Researcher: The target is a Stress responsive A/B Barrel Domain-containing protein, possibly one domain of it, with the sequence MITHIVFFKLMDRSSRNIEKARDVLLSMSGKIPQLRHLEVGVDVLRSERSYDLALVTKFDSLEDLQAYQAHPVHVDVTKYIASVIESAVAVDYESEI
The binder is a 63-residue minibinder, and the starting design reads SREERERAAIETLVGIVKAEGAADSPREILRIAKKWLRENGFSEEQVTDLANYLVYVFFKDVI

A model of the two together, with the target as the first chain:
Amino acid sequence: MITHIVFFKLMDRSSRNIEKARDVLLSMSGKIPQLRHLEVGVDVLRSERSYDLALVTKFDSLEDLQAYQAHPVHVDVTKYIASVIESAVAVDYESEI
Amino acid sequence: SREERERAAIETLVGIVKAEGAADSPREILRIAKKWLRENGFSEEQVTDLANYLVYVFFKDVI
């Protein structure tokens, strides 16, 4: 199984904008067959090193991760998210669960 | 055609962003793209649309 984790820092870090970005990411729920797990977290620590949002997703394979990234629902979500973030970092790893 | 010119612009801008080491910064991608597009005679509507699309191109495999 592949776990795909992304941390986002928004250009405008207000609670309203963070909540909207979270809701847009969550809107993928139930719409993408390959997306086995979807979690979106809002940072609660708010330290100097903190990002604003975490996306945690799981897929059966790298092939399924690629299908998710090409899916029309994901394309639309990506267009919005890319327009509002200052930066993003990602980790992709094999996991048993 | 307009579509061919826009496609060629995106291809050129991908190269410029990579050469400047800016591929992981939406802000820097937007800055680079908007400056180049304005200098190359694109309308403000095209500047906005193509710059946003360029950010999508760099981040579609991240998100």
Structures and outcomes here all come from a structure prediction model, and no experiment has tested them. The first mutant carries two substitutions, P26E (proline to glutamate) in helix 2 and I63L (isoleucine to leucine) at the C-terminal end. How does it compare with the starting design?

Modeller: Predicted binding is weaker, so the starting design stays the working design. In it, the binder's P26 rests against the target's I85 and E86. I63 does more: its backbone hydrogen-bonds to the target's H4, Y68 and H74, while its side chain sits against F8, T78 and I81. The model doesn't place either new residue with confidence. Glutamate does bring a negative charge near the target's own E86, which may be unfavorable, but the pair can't show which substitution costs more.

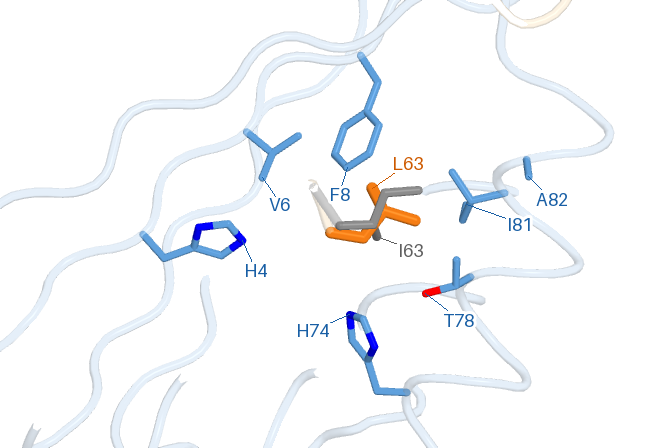
Close-up of I63L near the target's H4, F8, H74, T78 and I81, with the old side chain in gray, the new one in orange and the target's residues in blue. Throughout, dashed lines are the polar contacts of just the one model drawn; the text follows the consensus of the predictions, so the two can differ.

Researcher: What if two greasy positions of the working design become aromatic, with V55F in helix 3 and I63F at the end of the chain?

Modeller: That mutant is predicted to be damaging, and the working design is unchanged. V55 is a small contact, touching the target's A82, whereas I63 combines its three backbone hydrogen bonds with packing on F8, T78 and I81. Neither phenylalanine gets a reliable placement. Phenylalanine is larger than valine or isoleucine, so a lack of room is a reasonable inference, though it could apply to either position or both.

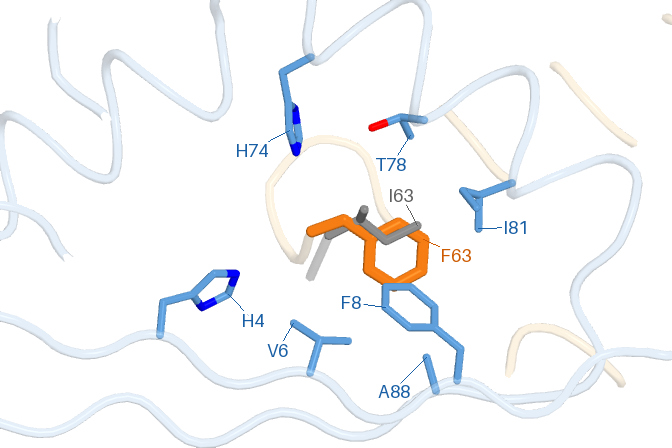
Close-up of I63F near the target's H4, V6, F8, H74, T78, I81 and A88.

Researcher: Next is a single substitution in helix 1, T12I, which trades a small polar residue for a greasy one.

Modeller: It is predicted to be tolerated, with affinity about level, and the working design is kept. T12 has no steady contact with the target, and the isoleucine gains none that can be trusted. The likely reason is simply that this position lies away from the interface.

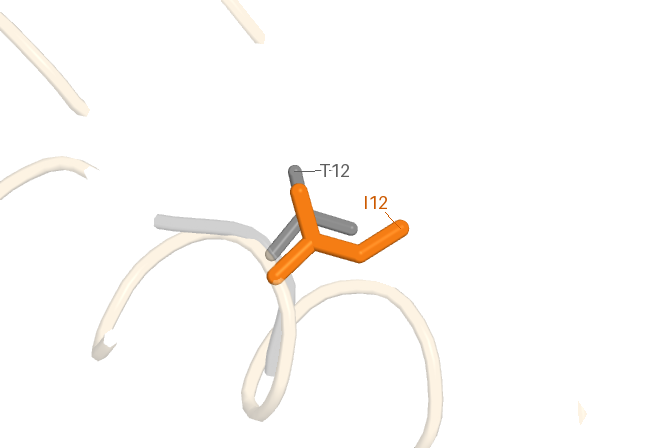
Close-up of T12I, with no target residue close enough to be drawn.

Researcher: Also in helix 1, K18E swaps a positive charge for a negative one. Does the working design feel it?

Modeller: Hardly: predicted affinity is about the same, and the working design is not replaced. K18 makes no lasting contact with the target, and no dependable one appears for E18. With no partner nearby, the reversed charge probably has little to act on.

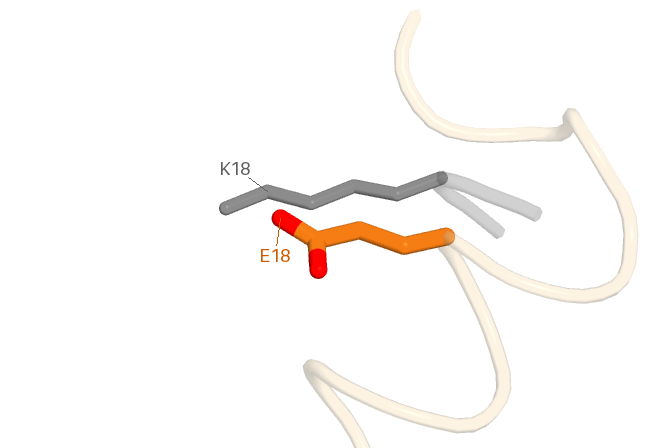
Close-up of K18E, with no target residue close enough to be drawn.

Researcher: The next mutant pairs R27H in helix 2 with I63S at the C-terminus.

Modeller: Predicted affinity is lower, and the working design stands. R27 forms a salt bridge with the target's E86, and I63 has the backbone hydrogen bonds and greasy packing already described. The replacements are not confidently positioned, so their contacts can't be compared. Serine is small and polar, and it probably can't replace isoleucine's packing against F8 and I81. Since R27H came along too, the loss can't be pinned on I63S alone.

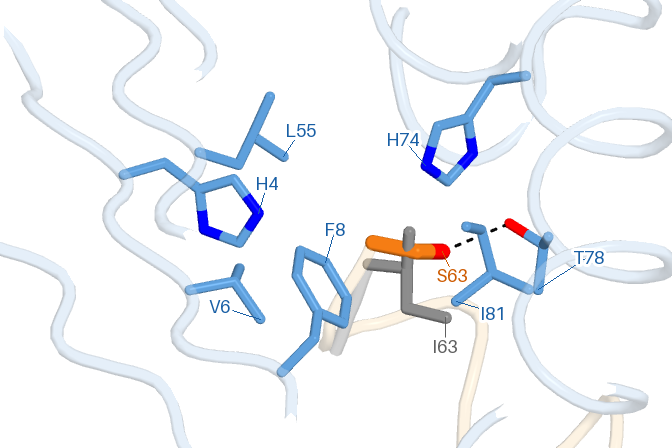
Close-up of I63S near the target's H4, V6, F8, L55, H74, T78 and I81.

Researcher: Now two milder changes to the working design: R27K, which keeps the positive charge, and Y56F in helix 3, which removes only a hydroxyl.

Modeller: Together they are predicted to be tolerated, with no real change in affinity, so the working design carries on. K27 has only a light touch on the target's E86 where R27 had a salt bridge. F56 holds all of Y56's packing, on V75, T78 and K79, which suggests that the aromatic ring matters more there than the hydroxyl. Elsewhere, the binder's D24 gains a backbone hydrogen bond with the target's A88, and V55 loses its contact with A82.

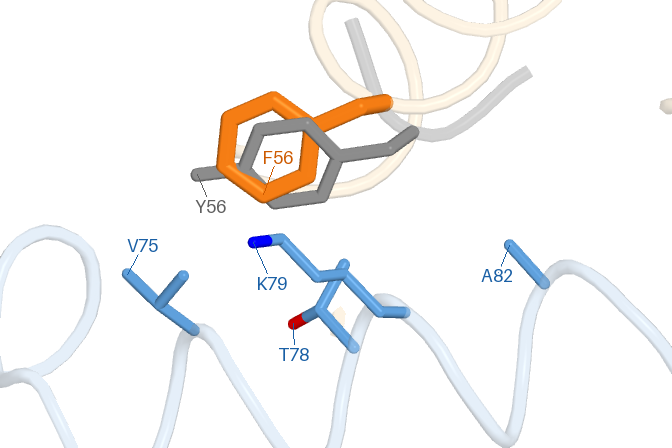
Close-up of Y56F near the target's V75, T78, K79 and A82.

Researcher: D61H changes a residue in the C-terminal loop from acidic to an imidazole ring. What happens?

Modeller: Nothing much, as predicted binding is roughly equal and the working design remains. D61 meets the target through its backbone, which hydrogen-bonds to Q69. The side chain isn't the part making that bond, which may be why changing it matters little. The pose of H61 is too uncertain to say whether the bond survives.

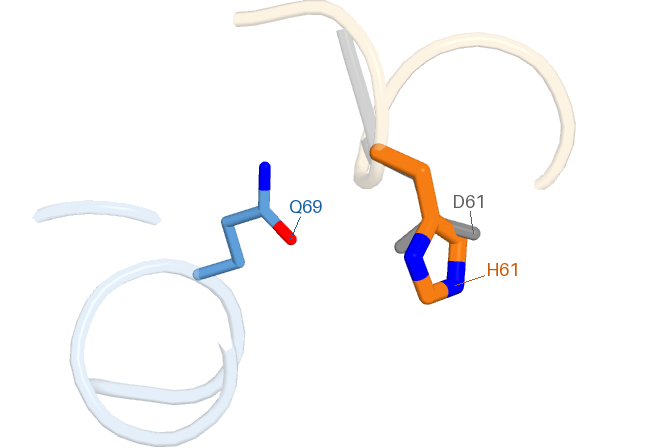
Close-up of D61H near the target's Q69.

Researcher: The next mutant trims both of the last two residues, with V62A and I63V.

Modeller: It is predicted to be advantageous, and it becomes the working design. V63 keeps the backbone hydrogen bonds to the target's H4, Y68 and H74, still packs on F8, T78 and I81, and adds H74. A62 gives up V62's backbone hydrogen bond to H4 for slight contact with V6, F8 and A88. Contacts also disappear at V55 and D61, so the contact list doesn't really explain the gain. Nor can the gain be divided between the two substitutions.

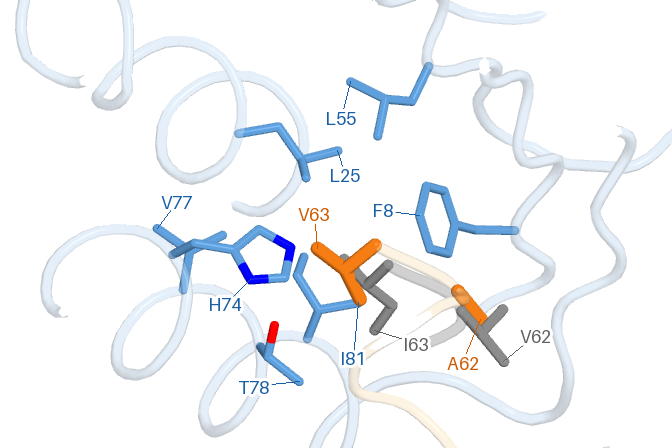
Close-up of I63V and V62A near the target's F8, L25, L55, H74, V77, T78 and I81.

Researcher: On that new working design, what does R7E do in helix 1?

Modeller: Predicted affinity barely moves, and the working design is retained. Neither R7 nor E7 has a steady contact with the target. As at position 18, a reversed charge seems to count for little where the target is out of reach.

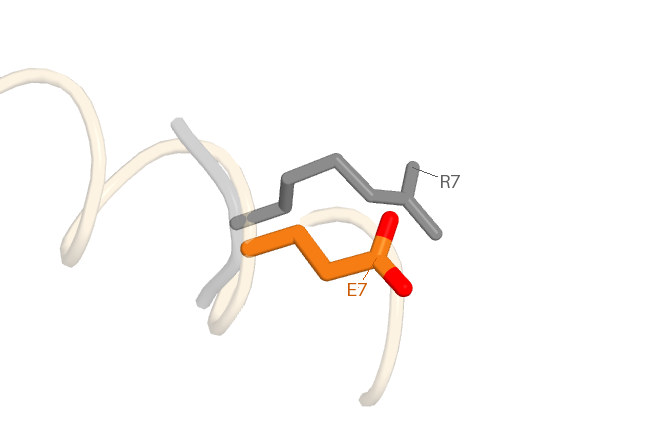
Close-up of R7E, with no target residue close enough to be drawn.

Researcher: Then K34R in helix 2 comes together with A62V, which puts the original valine back.

Modeller: This mutant is predicted to bind more weakly, so A62 and K34 both stay in the working design. K34 has no steady target contact, and A62 only grazes the target's V6, F8 and A88. Neither new side chain is placed reliably. The contacts don't explain the drop, and the pairing leaves its source open.

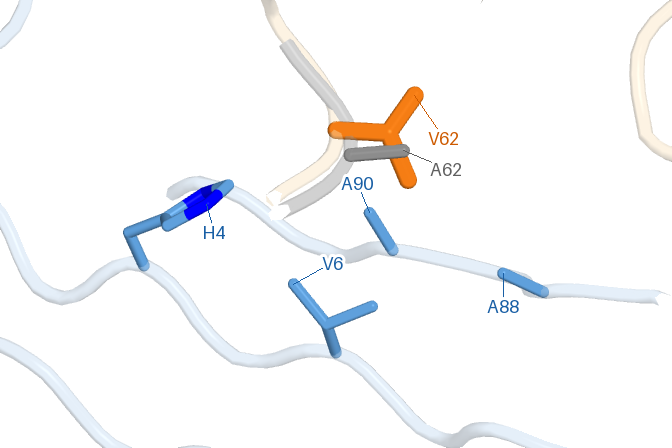
Close-up of A62V near the target's H4, V6, A88 and A90.

Researcher: L30R is a single substitution in helix 2, replacing a greasy side chain with a long, charged one.

Modeller: Predicted affinity is much higher, and this mutant is the new working design. L30 has no steady contact with the target. R30 packs on M11, and its side chain hydrogen-bonds to the backbone of A82 and I85. That is a likely source of the gain, since leucine's side chain can't form hydrogen bonds. Nearby, P26 now also reaches E86 and S87, and R27 packs on E86. Two contacts are lost, F59 with I85 and V63 with H74.

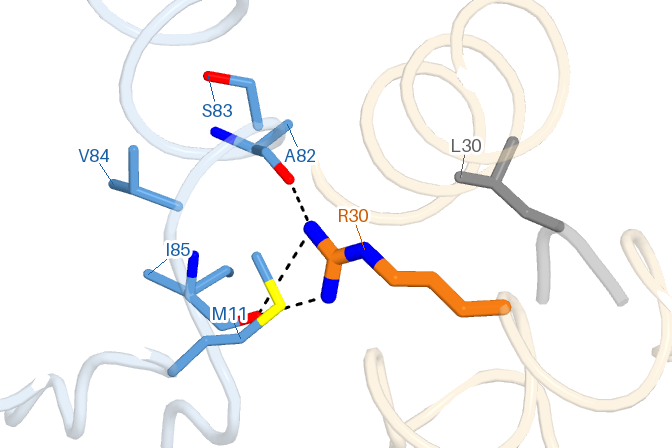
Close-up of L30R near the target's M11, A82, S83, V84 and I85.

Researcher: Would a second arginine help? P26R puts one in the same helix, where the working design has a proline against the target's I85, E86 and S87.

Modeller: No, it is predicted to be damaging, and P26 stays. R26 does find partners: it packs on M11 and E86, its side chain hydrogen-bonds to the backbone of A82, and its own backbone bonds with that of E86. However, R30 loses its contact with M11 and its hydrogen bond to A82, and R27 loses its salt bridge with E86. The new arginine seems to compete with the two already there.

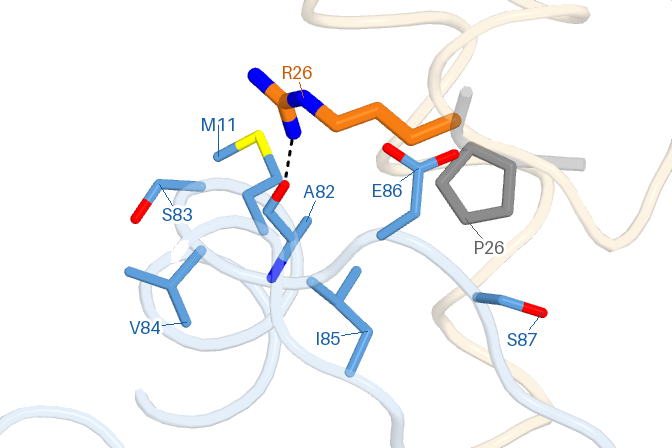
Close-up of P26R near the target's M11, A82, S83, V84, I85, E86 and S87.

Researcher: In helix 3, F59I exchanges an aromatic ring for a smaller, branched side chain.

Modeller: Predicted binding is stronger, and I59 enters the working design. F59 packs on the target's A88, while I59 packs on T78 and A82 instead. The more compact side chain may simply suit this spot better. R27 also gains a backbone hydrogen bond with E86, though V63 loses its contact with I81.

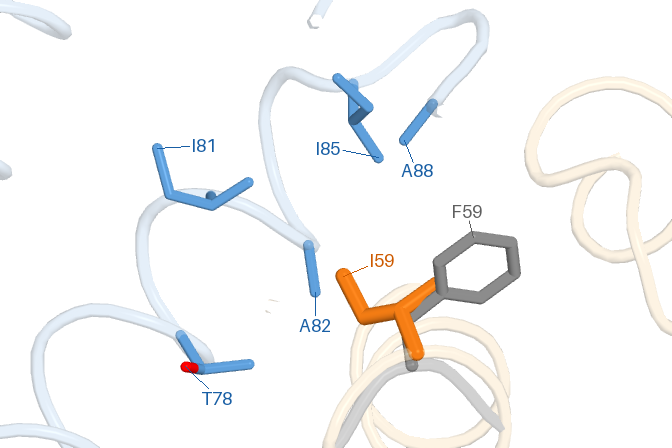
Close-up of F59I near the target's T78, I81, A82, I85 and A88.

Researcher: N52P places a proline within helix 3 of the working design.

Modeller: Predicted affinity is far lower, and N52 is kept. The direct contact isn't the problem, because N52 and P52 both pack on the target's S83. Proline generally disrupts helices, so the damage probably comes through the binder's own fold. The backbone hydrogen bond between R27 and E86 is lost as well.

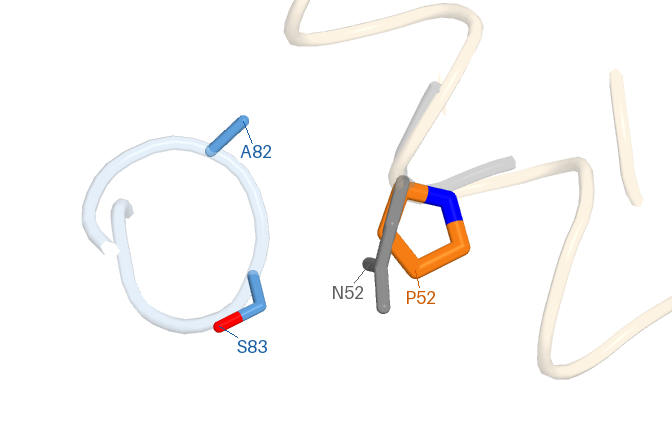
Close-up of N52P near the target's A82 and S83.

Researcher: Another pair follows: A33G in helix 2, and V63I, which returns the last residue to isoleucine.

Modeller: The pair is predicted to be advantageous, and the working design now has G33 and I63. Position 33 has no steady target contact with either residue. I63 keeps the backbone hydrogen bonds to H4, Y68 and H74 and the packing on F8 and T78, then adds V6 and I81. I59 also picks up I81. Isoleucine's slightly larger greasy surface fits those added contacts, but A33G can't be ruled out as a contributor.

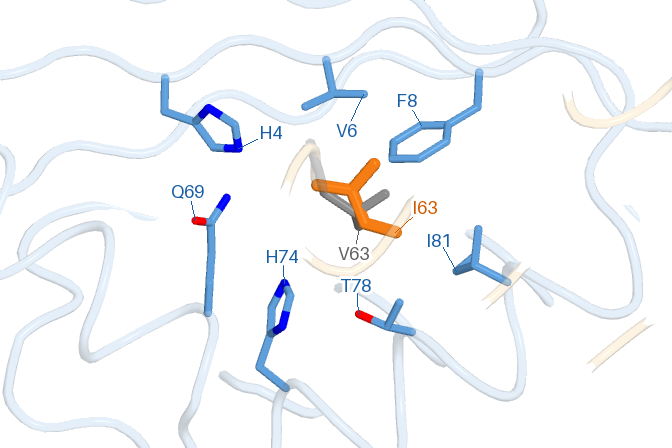
Close-up of V63I near the target's H4, V6, F8, Q69, H74, T78 and I81.

Researcher: A62V returns, now alongside S43T, a loop substitution that adds one methyl group.

Modeller: Predicted affinity is essentially unchanged, so the working design keeps S43 and A62. Neither S43 nor T43 has a steady contact with the target. A62 lightly touches H4, V6, Q69 and A90, whereas V62 regains a backbone hydrogen bond to H4. That bond brings no visible benefit in the prediction.

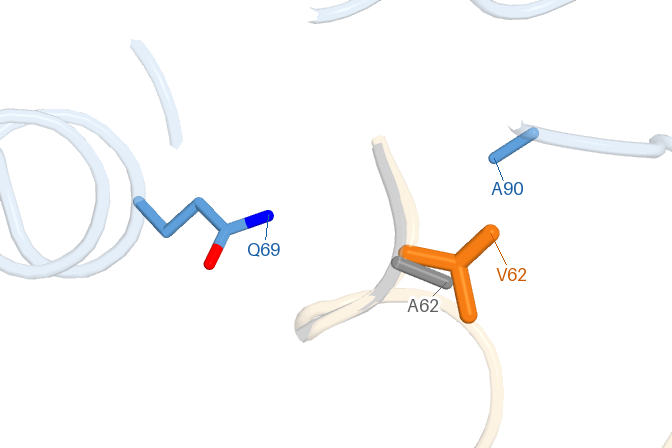
Close-up of A62V near the target's Q69 and A90.

Researcher: Is positive charge all that position 30 needs? R30K tests that in the working design.

Modeller: Apparently not, as predicted binding is weaker and R30 stays. R30 packs on the target's M11 and hydrogen-bonds through its side chain to the backbone of A82 and I85. K30 keeps only one bond of that kind, to the backbone of S83. Lysine has the charge but fewer groups for hydrogen bonding, which probably accounts for the difference.

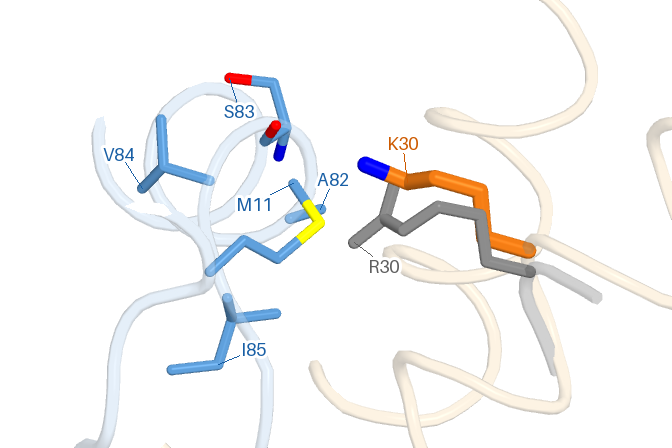
Close-up of R30K near the target's M11, A82, S83, V84 and I85.

Researcher: And I63W, which puts the largest aromatic side chain at the end of the chain?

Modeller: It is predicted to be highly damaging, and I63 remains. W63 keeps the backbone hydrogen bonds to H4 and H74 but loses the one to Y68. It still packs on V6, F8 and I81 and adds I85 and A88, yet it gives up T78, and I59 loses I81. Tryptophan is probably too bulky here, so extra contacts don't make up for the poor fit.

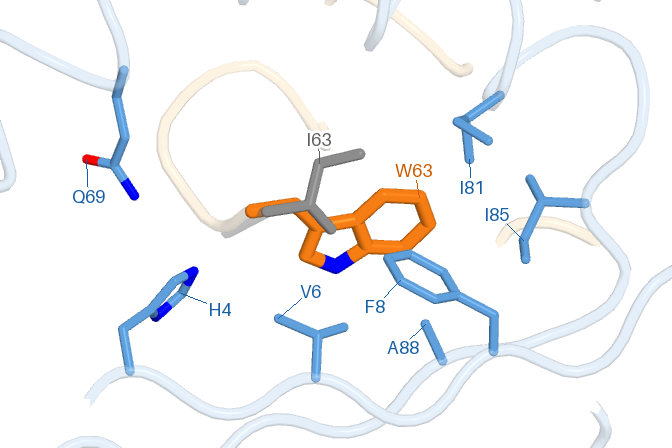
Close-up of I63W near the target's H4, V6, F8, Q69, I81, I85 and A88.

Researcher: Which design is the overall best, and how does it differ from the start?

Modeller: It is the working design with L30R, A33G, F59I and V62A, and with isoleucine at position 63, as in the start. Its predicted affinity is far higher than the starting design's, and its modelled interface is confident. Its sequence is SREERERAAIETLVGIVKAEGAADSPREIRRIGKKWLRENGFSEEQVTDLANYLVYVFIKDAI

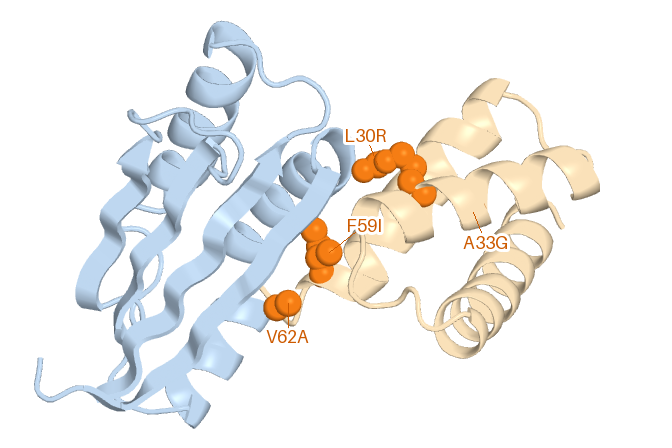
The whole final complex, with the target in pale blue, the binder in pale orange and the side chains that differ from the start as orange spheres.

Researcher: So what does this target want from a binder?

Modeller: The predictions favor arginine at position 30, where it can pack on M11 and hydrogen-bond to the backbone of A82 and I85. Leucine and lysine both do less well. Next to it, they favor keeping P26, since arginine there is damaging and glutamate does poorly as part of a pair. R27 faces E86, and a positive charge looks sensible there, although lysine was tried only together with Y56F.

Researcher: And helix 3 and the C-terminus?

Modeller: Position 59 favors compact, greasy isoleucine over phenylalanine, near T78, I81 and A82. Position 56 wants an aromatic ring against V75, T78 and K79, and the hydroxyl looks dispensable. Position 63 wants a mid-sized, branched, greasy side chain while its backbone bonds to H4, Y68 and H74. Tryptophan is clearly unfavorable there, and leucine, phenylalanine and serine appear only in weaker pairs. Alanine at 62 is reasonable but not proven, because valine is neutral in one pair and part of a weaker one in another.

Researcher: What should be avoided?

Modeller: Mainly proline at position 52 in helix 3, bulky aromatics at position 63, and a second arginine crowding R27 and R30. Changes at positions 7, 12 and 18, away from the target, are predicted to matter little, so effort is better spent on the interface.